User: The target is a DUF930 domain-containing protein from an unclassified Escherichia.

Target sequence: MITARLLFTGALILPTISFSSVLTTQQKNYLEEIMTTQISNEQDRTVIKNEWTEAHQIAEFLCRPVATTVIQRQESLVEKVILSDGEQNTLILHSPIRLTGNGQYLISGEKWIPFYFRCDLSSITGKVTRFVIDHHTPFPHRNAVLQ

Starting minibinder: MEEKVRRAKRALRRILERYVNDDNPYLRRAARRALKALRSARTLEEADRILRRIAIALILYSDDESEVVKLLKSNPSADLLEAFIRVFEEEEAR

Folding the sequences together gives this model.
């Protein structure tokens, strides 16, 4: 018990989570700029920066505006697009240039349609370079059932 | 001071209860998490943090146009909790 316990403790506290922040300075600056236009109060922006994952911040502030445009081309009755379900465990920032996750869009005020998405980003400018969705019917969307 | 905490918690509980079954899943989850946190809140600072978290969710996810929600969306100052309590209690009295 004496010496083996110290080894387990060290191995279980991996800093890999703290190194998962992969955004460039330019991406962080752009995200802050966009967040400021939507959330005018500095204390609220501080709460977001301290309590939301980078993946959630990127999804909400950078990807969702582009997602709305892309989805509206395919479905003109779209009223709302959501790329975050509040669980954030579906959002994965794979690298400075790629975010994936689950989303939903609302049609006709009543029907939420689930989708998988990929949001590609520029590591140099922070802007979204591509947004694609997948409605694959054989695999139910994890957060899609809202009955 | 203790009375103000009770007023804050009552107002917060009642506003949060509007959203615990909201159709928007992000607002619904934010409201449910905030209510859980509110049960253990004992200070104005704790209530203020809960209020700011739900205000962010309301800005992003709500179409509610009530006066208290409009206040939270504008999020005017460091005195937000005091203003929230006053506006909420005035709205309830109508």
């Amino acid at each position: 018990m004496i010496t083996a316990r110290l080894l387990f403790t060290g191995a279980l506290i991996l800093p890999t989570i703290s190194f998962s922040s992969v955004l460039t300075t330019q991406q962080k600056n752009y995200l802050e700029e966009i967040m400021t236009t939507q959330i005018s109060n500095e204390q609220d922006r501080t709460v977001i920066k301290n309590e939301w994952t980078e993946a959630h911040q990127i999804a909400e502030f950078l990807c969702r505006p582009v997602a709305t445009t892309v989805i509206q081309r395919q479905e003109s009755l779209v009223e709302k697009v959501i790329l975050s379900d509040g669980e954030q465990n579906t959002l994965i920032l794979h690298s400075p240039i790629r975010l994936t996750g689950n989303g939903q869009y609302l049609i006709s005020g009543e029907k939420w349609i689930p989708f998988y998405f990929r949001c590609d980003l520029s590591s140099i400018t922070g802007k979204v370079t591509r947004f694609v969705i997948d409605h694959h019917t054989p695999f139910p969307h994890r957060n899609a059932v809202l009955q | 001071m203790e009375e103000k905490v009770r007023r804050a918690k009552r107002a917060l509980r009642r506003i949060l209860e509007r959203y615990v079954n909201d159709d928007n899943p992000y607002l619904r989850r934010a409201a449910r998490r905030a209510l859980k946190a509110l049960r253990s809140a004992r200070t104005l600072e704790e209530a203020d943090r809960i209020l700011r978290r739900i205000a962010i969710a309301l800005i992003l996810y709500s179409d509610d146009e009530s006066e208290v929600v409009k206040l939270l969306k504008s999020n005017p100052s460091a005195d937000l909790l005091e203003a929230f309590i006053r506006v909420f209690e005035e709205e309830e009295a109508r």

Expert: All structures and changes in binding described here are computed predictions, not measurements.

User: What does the binder substitution R53->I do?

Expert: R53, in helix 3, forms a salt bridge with target E51. Replacing it is predicted to be deleterious. I53 only grazes target V47, and although binder R49 takes over the bridge, several other contacts disappear. A positive charge probably suits this spot.

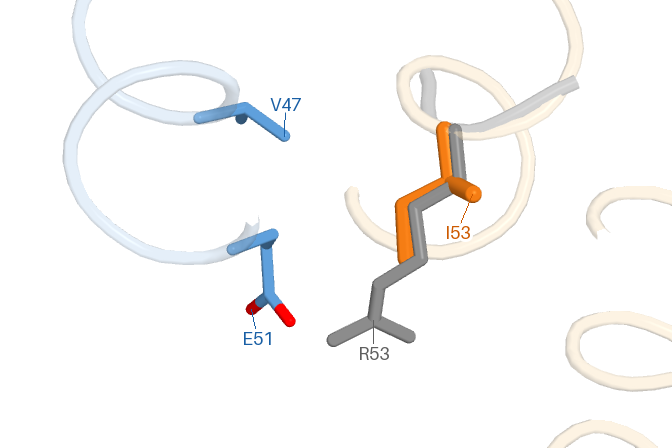
R53->I near target V47 and E51, with the old side chain gray, the new one orange and target residues blue. Only one of the repeated predictions is pictured each time, with dashes for its possible hydrogen bonds; the text follows the consensus of the predictions, so the two can differ.

User: And Y26->L, in helix 2?

Expert: Y26 rests against target I82, S84, D85 and G86. Leucine comes out ahead in the prediction and is kept. It retains only I82 and S84, and binder R33 loses a hydrogen bond to target G86. Contacts alone don't explain the gain, though a compact aliphatic group may fit better beside I82.

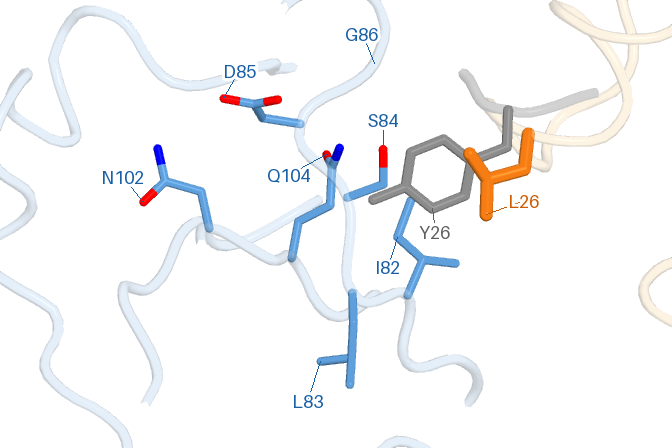
Y26->L with target I82 to G86, N102 and Q104.

User: What about N75->S with L80->Y?

Expert: Both are loop residues: N75's backbone hydrogen-bonds to target N41, while L80 makes no lasting contact. The pair outperforms the best design so far in silico and is carried forward. S75 leans on N41 and Y80 brushes target D44, while binder P76 and D23 gain hydrogen bonds to target N41 and W112, respectively. These may help, but neither substitution can be credited alone.

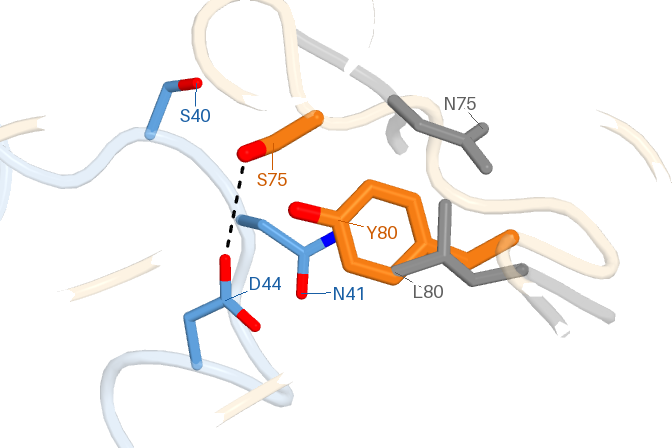
N75->S and L80->Y with target S40, N41 and D44.

User: How does I50->S fare?

Expert: I50, in helix 3, has no steady contact with the target. The calculation disfavors serine. It makes no contact either, yet hydrogen bonds from binder D23 to target W112 and binder R52 to target N41 vanish. Losing a hydrophobic side chain may unsettle the binder's own packing.

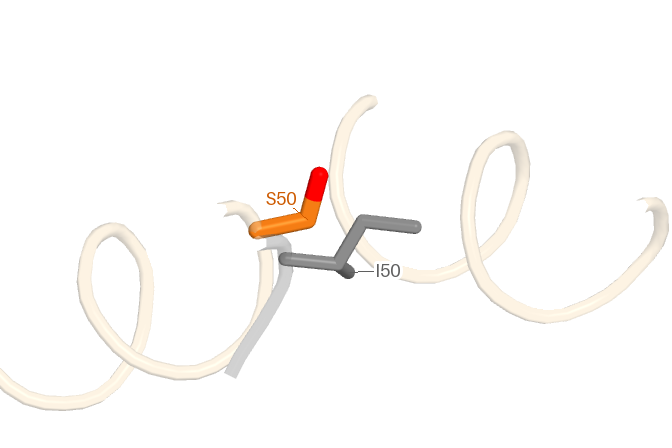
I50->S, with no target residue close enough to draw.

User: What happens with I56->V?

Expert: I56, also in helix 3, sits against target D44, V47, I48 and W52. Valine underperforms in silico. One carbon shorter, it keeps D44 and I48 but misses V47 and W52, probably leaving this largely hydrophobic patch underfilled.

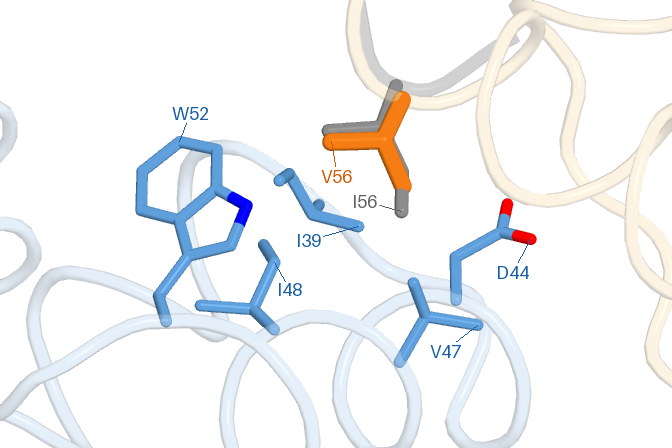
I56->V with target I39, D44, V47, I48 and W52.

User: And L60->N together with D63->E?

Expert: L60, in helix 3, nestles against target I39, W52, E60 and F61; the loop residue D63 has a salt bridge to target K80. The pair is predicted to be severely damaging. No reliable pose emerges, so the new contacts are unknown. Burying a polar amide among hydrophobic groups is a plausible cause, but this round cannot separate the substitutions.

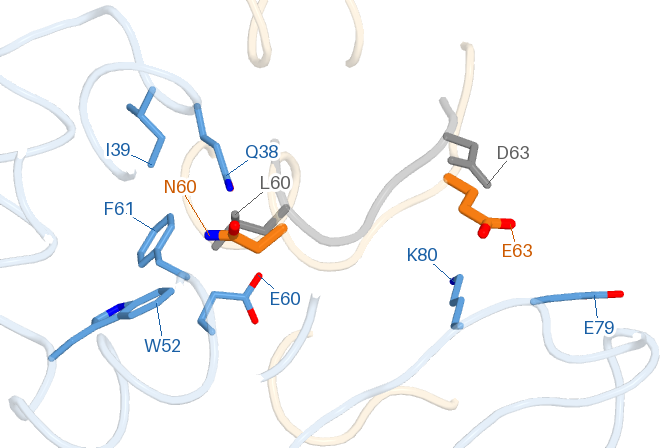
L60->N and D63->E with target residues including I39, W52, F61 and K80.

User: What does P76->T do?

Expert: This loop proline hydrogen-bonds through its backbone to target N41. Threonine is predicted to be strongly beneficial and joins the best design so far. T76 lies against target S40, binder S77 makes a backbone hydrogen bond to N41, and binder Y80 now packs against N41 and hydrogen-bonds to target D44. Some contacts go, including binder D23's bond to target W112. Removing proline's rigid ring likely lets the loop settle into a better fit.

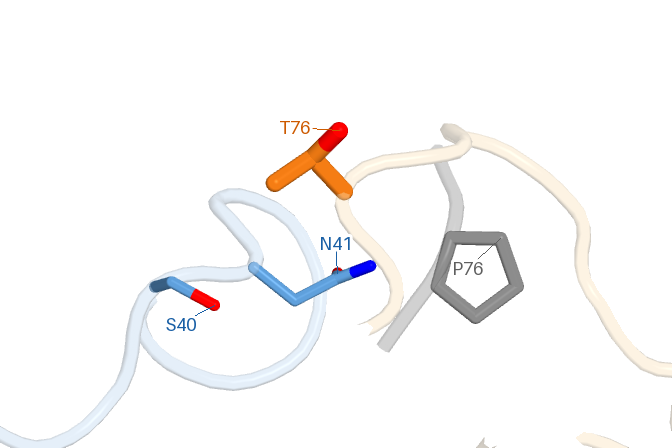
P76->T with target S40 and N41.

User: How about S74->E with Y80->P?

Expert: S74, in helix 4, skims target S40; Y80 packs against target N41 and D44, hydrogen-bonding to the latter. This combination comes out behind in the prediction. E74 makes no steady contact, P80 just reaches target Q43, and binder R52 and S77 lose their hydrogen bonds to N41. Losing tyrosine's ring and hydroxyl may be responsible, though E74 could contribute.

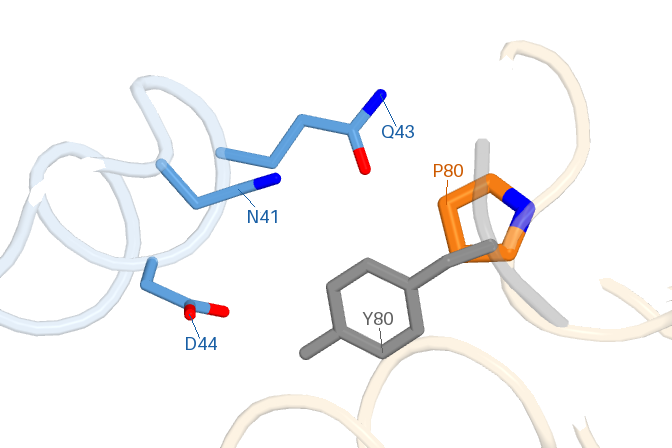
Y80->P with target N41, Q43 and D44.

User: And K73->G?

Expert: K73, in helix 4, has only a glancing contact with target S40. Glycine is predicted to be neutral and is not adopted. Its backbone hydrogen-bonds to S40, and binder D63 regains its salt bridge to target K80, so added contacts need not bring a net gain.

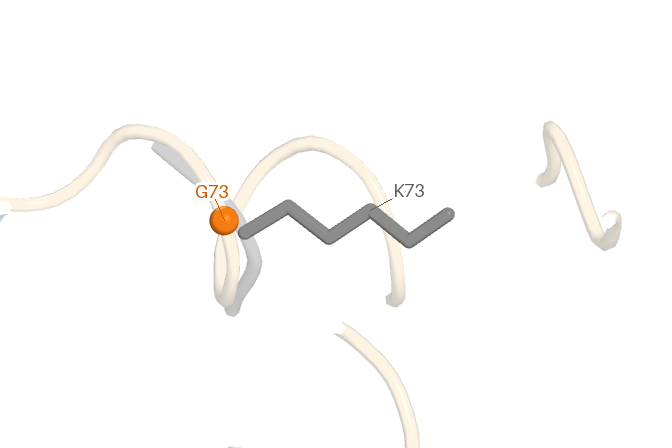
K73->G, with no target residue close enough to draw.

User: What about L60->H?

Expert: L60 still lies against target I39, W52, E60 and F61. Histidine is heavily disfavored by the calculation, which finds no trustworthy pose. Here position 60 changes alone. Like asparagine, histidine is polar, suggesting that this site needs a nonpolar side chain of leucine's shape.

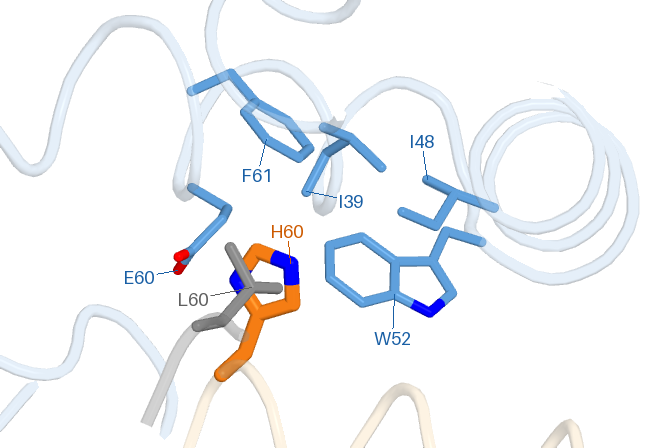
L60->H with target I39, I48, W52, E60 and F61.

User: How does A55->V do?

Expert: A55, in helix 3, grazes target D44. Valine is predicted to be tolerated, without benefit, so alanine stays. Its contact with D44 is just as faint, so the extra bulk apparently finds nothing to fill.

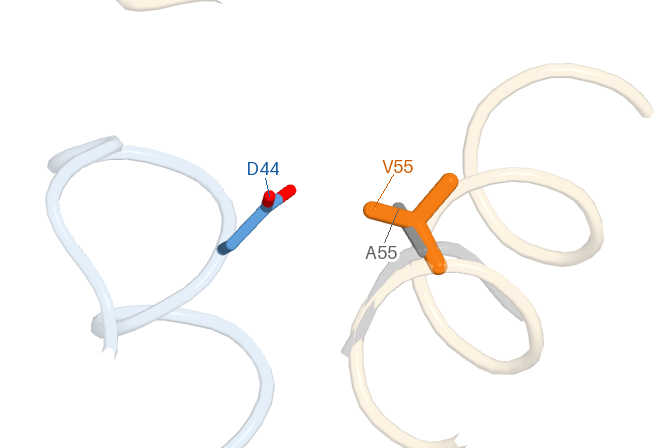
A55->V with target D44.

User: And I56->F with S77->Y?

Expert: I56 fits against target D44, V47, I48 and W52, and S77's backbone bonds to target N41. The pair falls far behind in the prediction, with no dependable pose. Phenylalanine may overcrowd the patch that valine seemed to underfill, or tyrosine may disrupt the loop; either could be responsible.

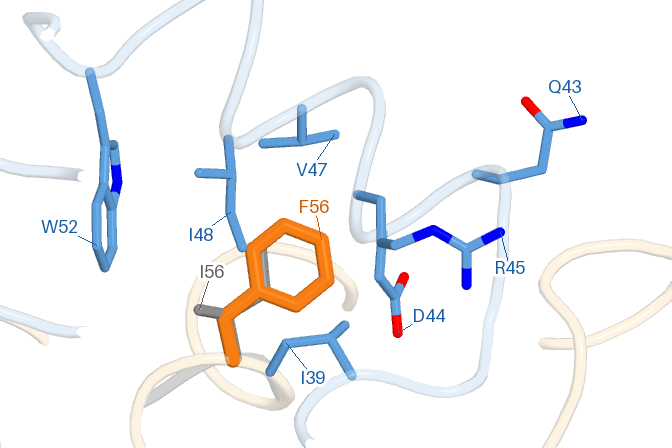
I56->F, laid onto the earlier design's pose, with target residues including D44, V47, I48 and W52.

User: What about R53->Q with S74->G?

Expert: R53 pairs with the charge of target E51, and S74 lightly touches target S40. Together the substitutions are predicted to be deleterious. Q53 hydrogen-bonds to E51, and G74 still skims S40. As with isoleucine, the lost charge is a likely cause, although glycine could also loosen helix 4.

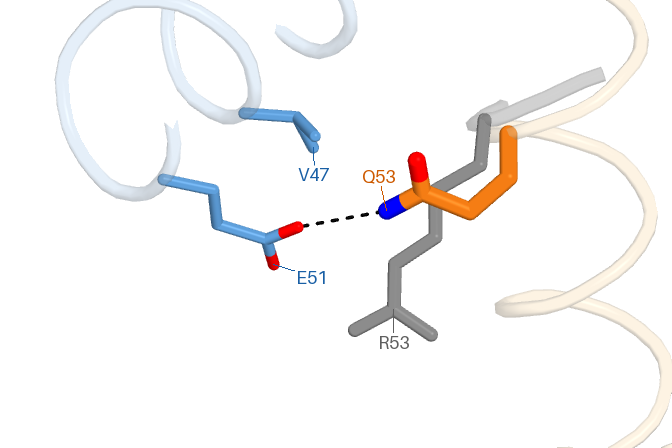
R53->Q with target V47 and E51.

User: And N21->D?

Expert: N21 is a loop residue without lasting target contact. Aspartate performs about the same in silico and is not kept. It makes no steady contact either, so its charge probably has little to act on.

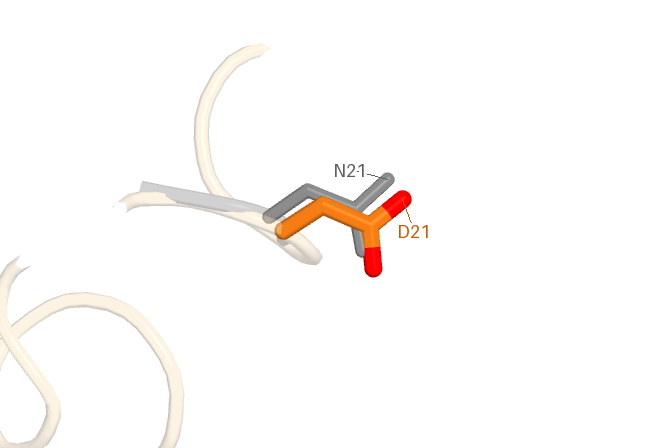
N21->D, with no target residue close enough to draw.

User: What do S75->A and Y80->L do?

Expert: S75's backbone now hydrogen-bonds to target N41, while Y80 lies against target N41 and D44 and bonds to D44. The pair is predicted to be highly damaging. A75 scarcely reaches N41, L80 has no steady contact, and binder S77 loses its bond to N41, though binder R52 gains one to target Q43. The loop's polar network seems to unravel, but the blame cannot be divided.

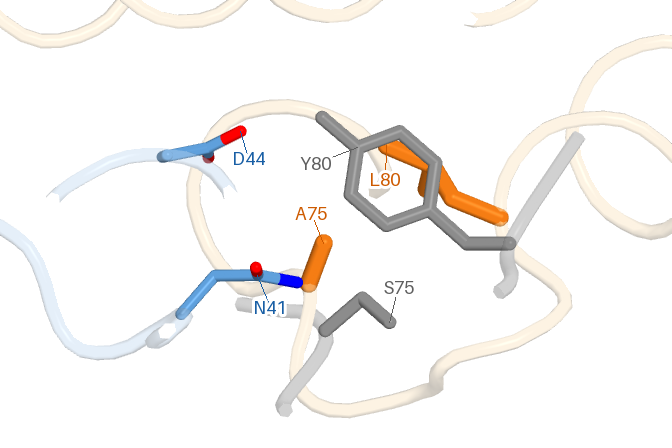
S75->A and Y80->L with target N41 and D44.

User: Which design is best overall?

Expert: The one carrying Y26->L, N75->S, P76->T and L80->Y. It far outperforms the start in silico, and its interface is predicted with confidence.

Final minibinder: MEEKVRRAKRALRRILERYVNDDNPLLRRAARRALKALRSARTLEEADRILRRIAIALILYSDDESEVVKLLKSSTSADYLEAFIRVFEEEEAR

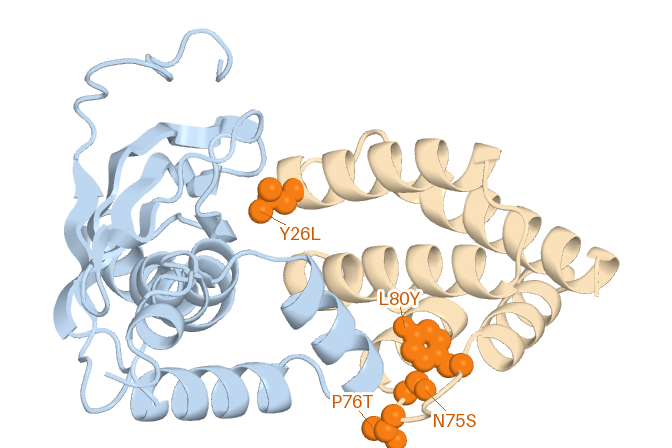
The final complex, with the target pale blue, the binder pale orange and side chains that differ from the start as orange spheres.

User: What does this target want from a binder?

Expert: The predictions favor closely fitted hydrophobic side chains on helix 3: binder I56 and L60, alongside I59, covering target I39, V47, I48, W52 and F61. Around them, binder R53 and R52 supply positive charges for target E51 and D44, and binder Y61 hydrogen-bonds to target E60. At binder position 26, leucine is preferred to tyrosine against target I82 and S84.

In the binder's loop, the calculations favor threonine over proline at 76, backbone hydrogen bonds from 75 and 77 to target N41, and tyrosine at 80 reaching target D44, though Y80 is never changed alone.

They argue against polar residues at binder position 60, shrinking I56, removing R53's charge and putting serine at 50, even though I50 makes no steady target contact. Aromatics at 56 and 77 are disfavored together, while the substitutions tried at 21, 55 and 73 make little predicted difference.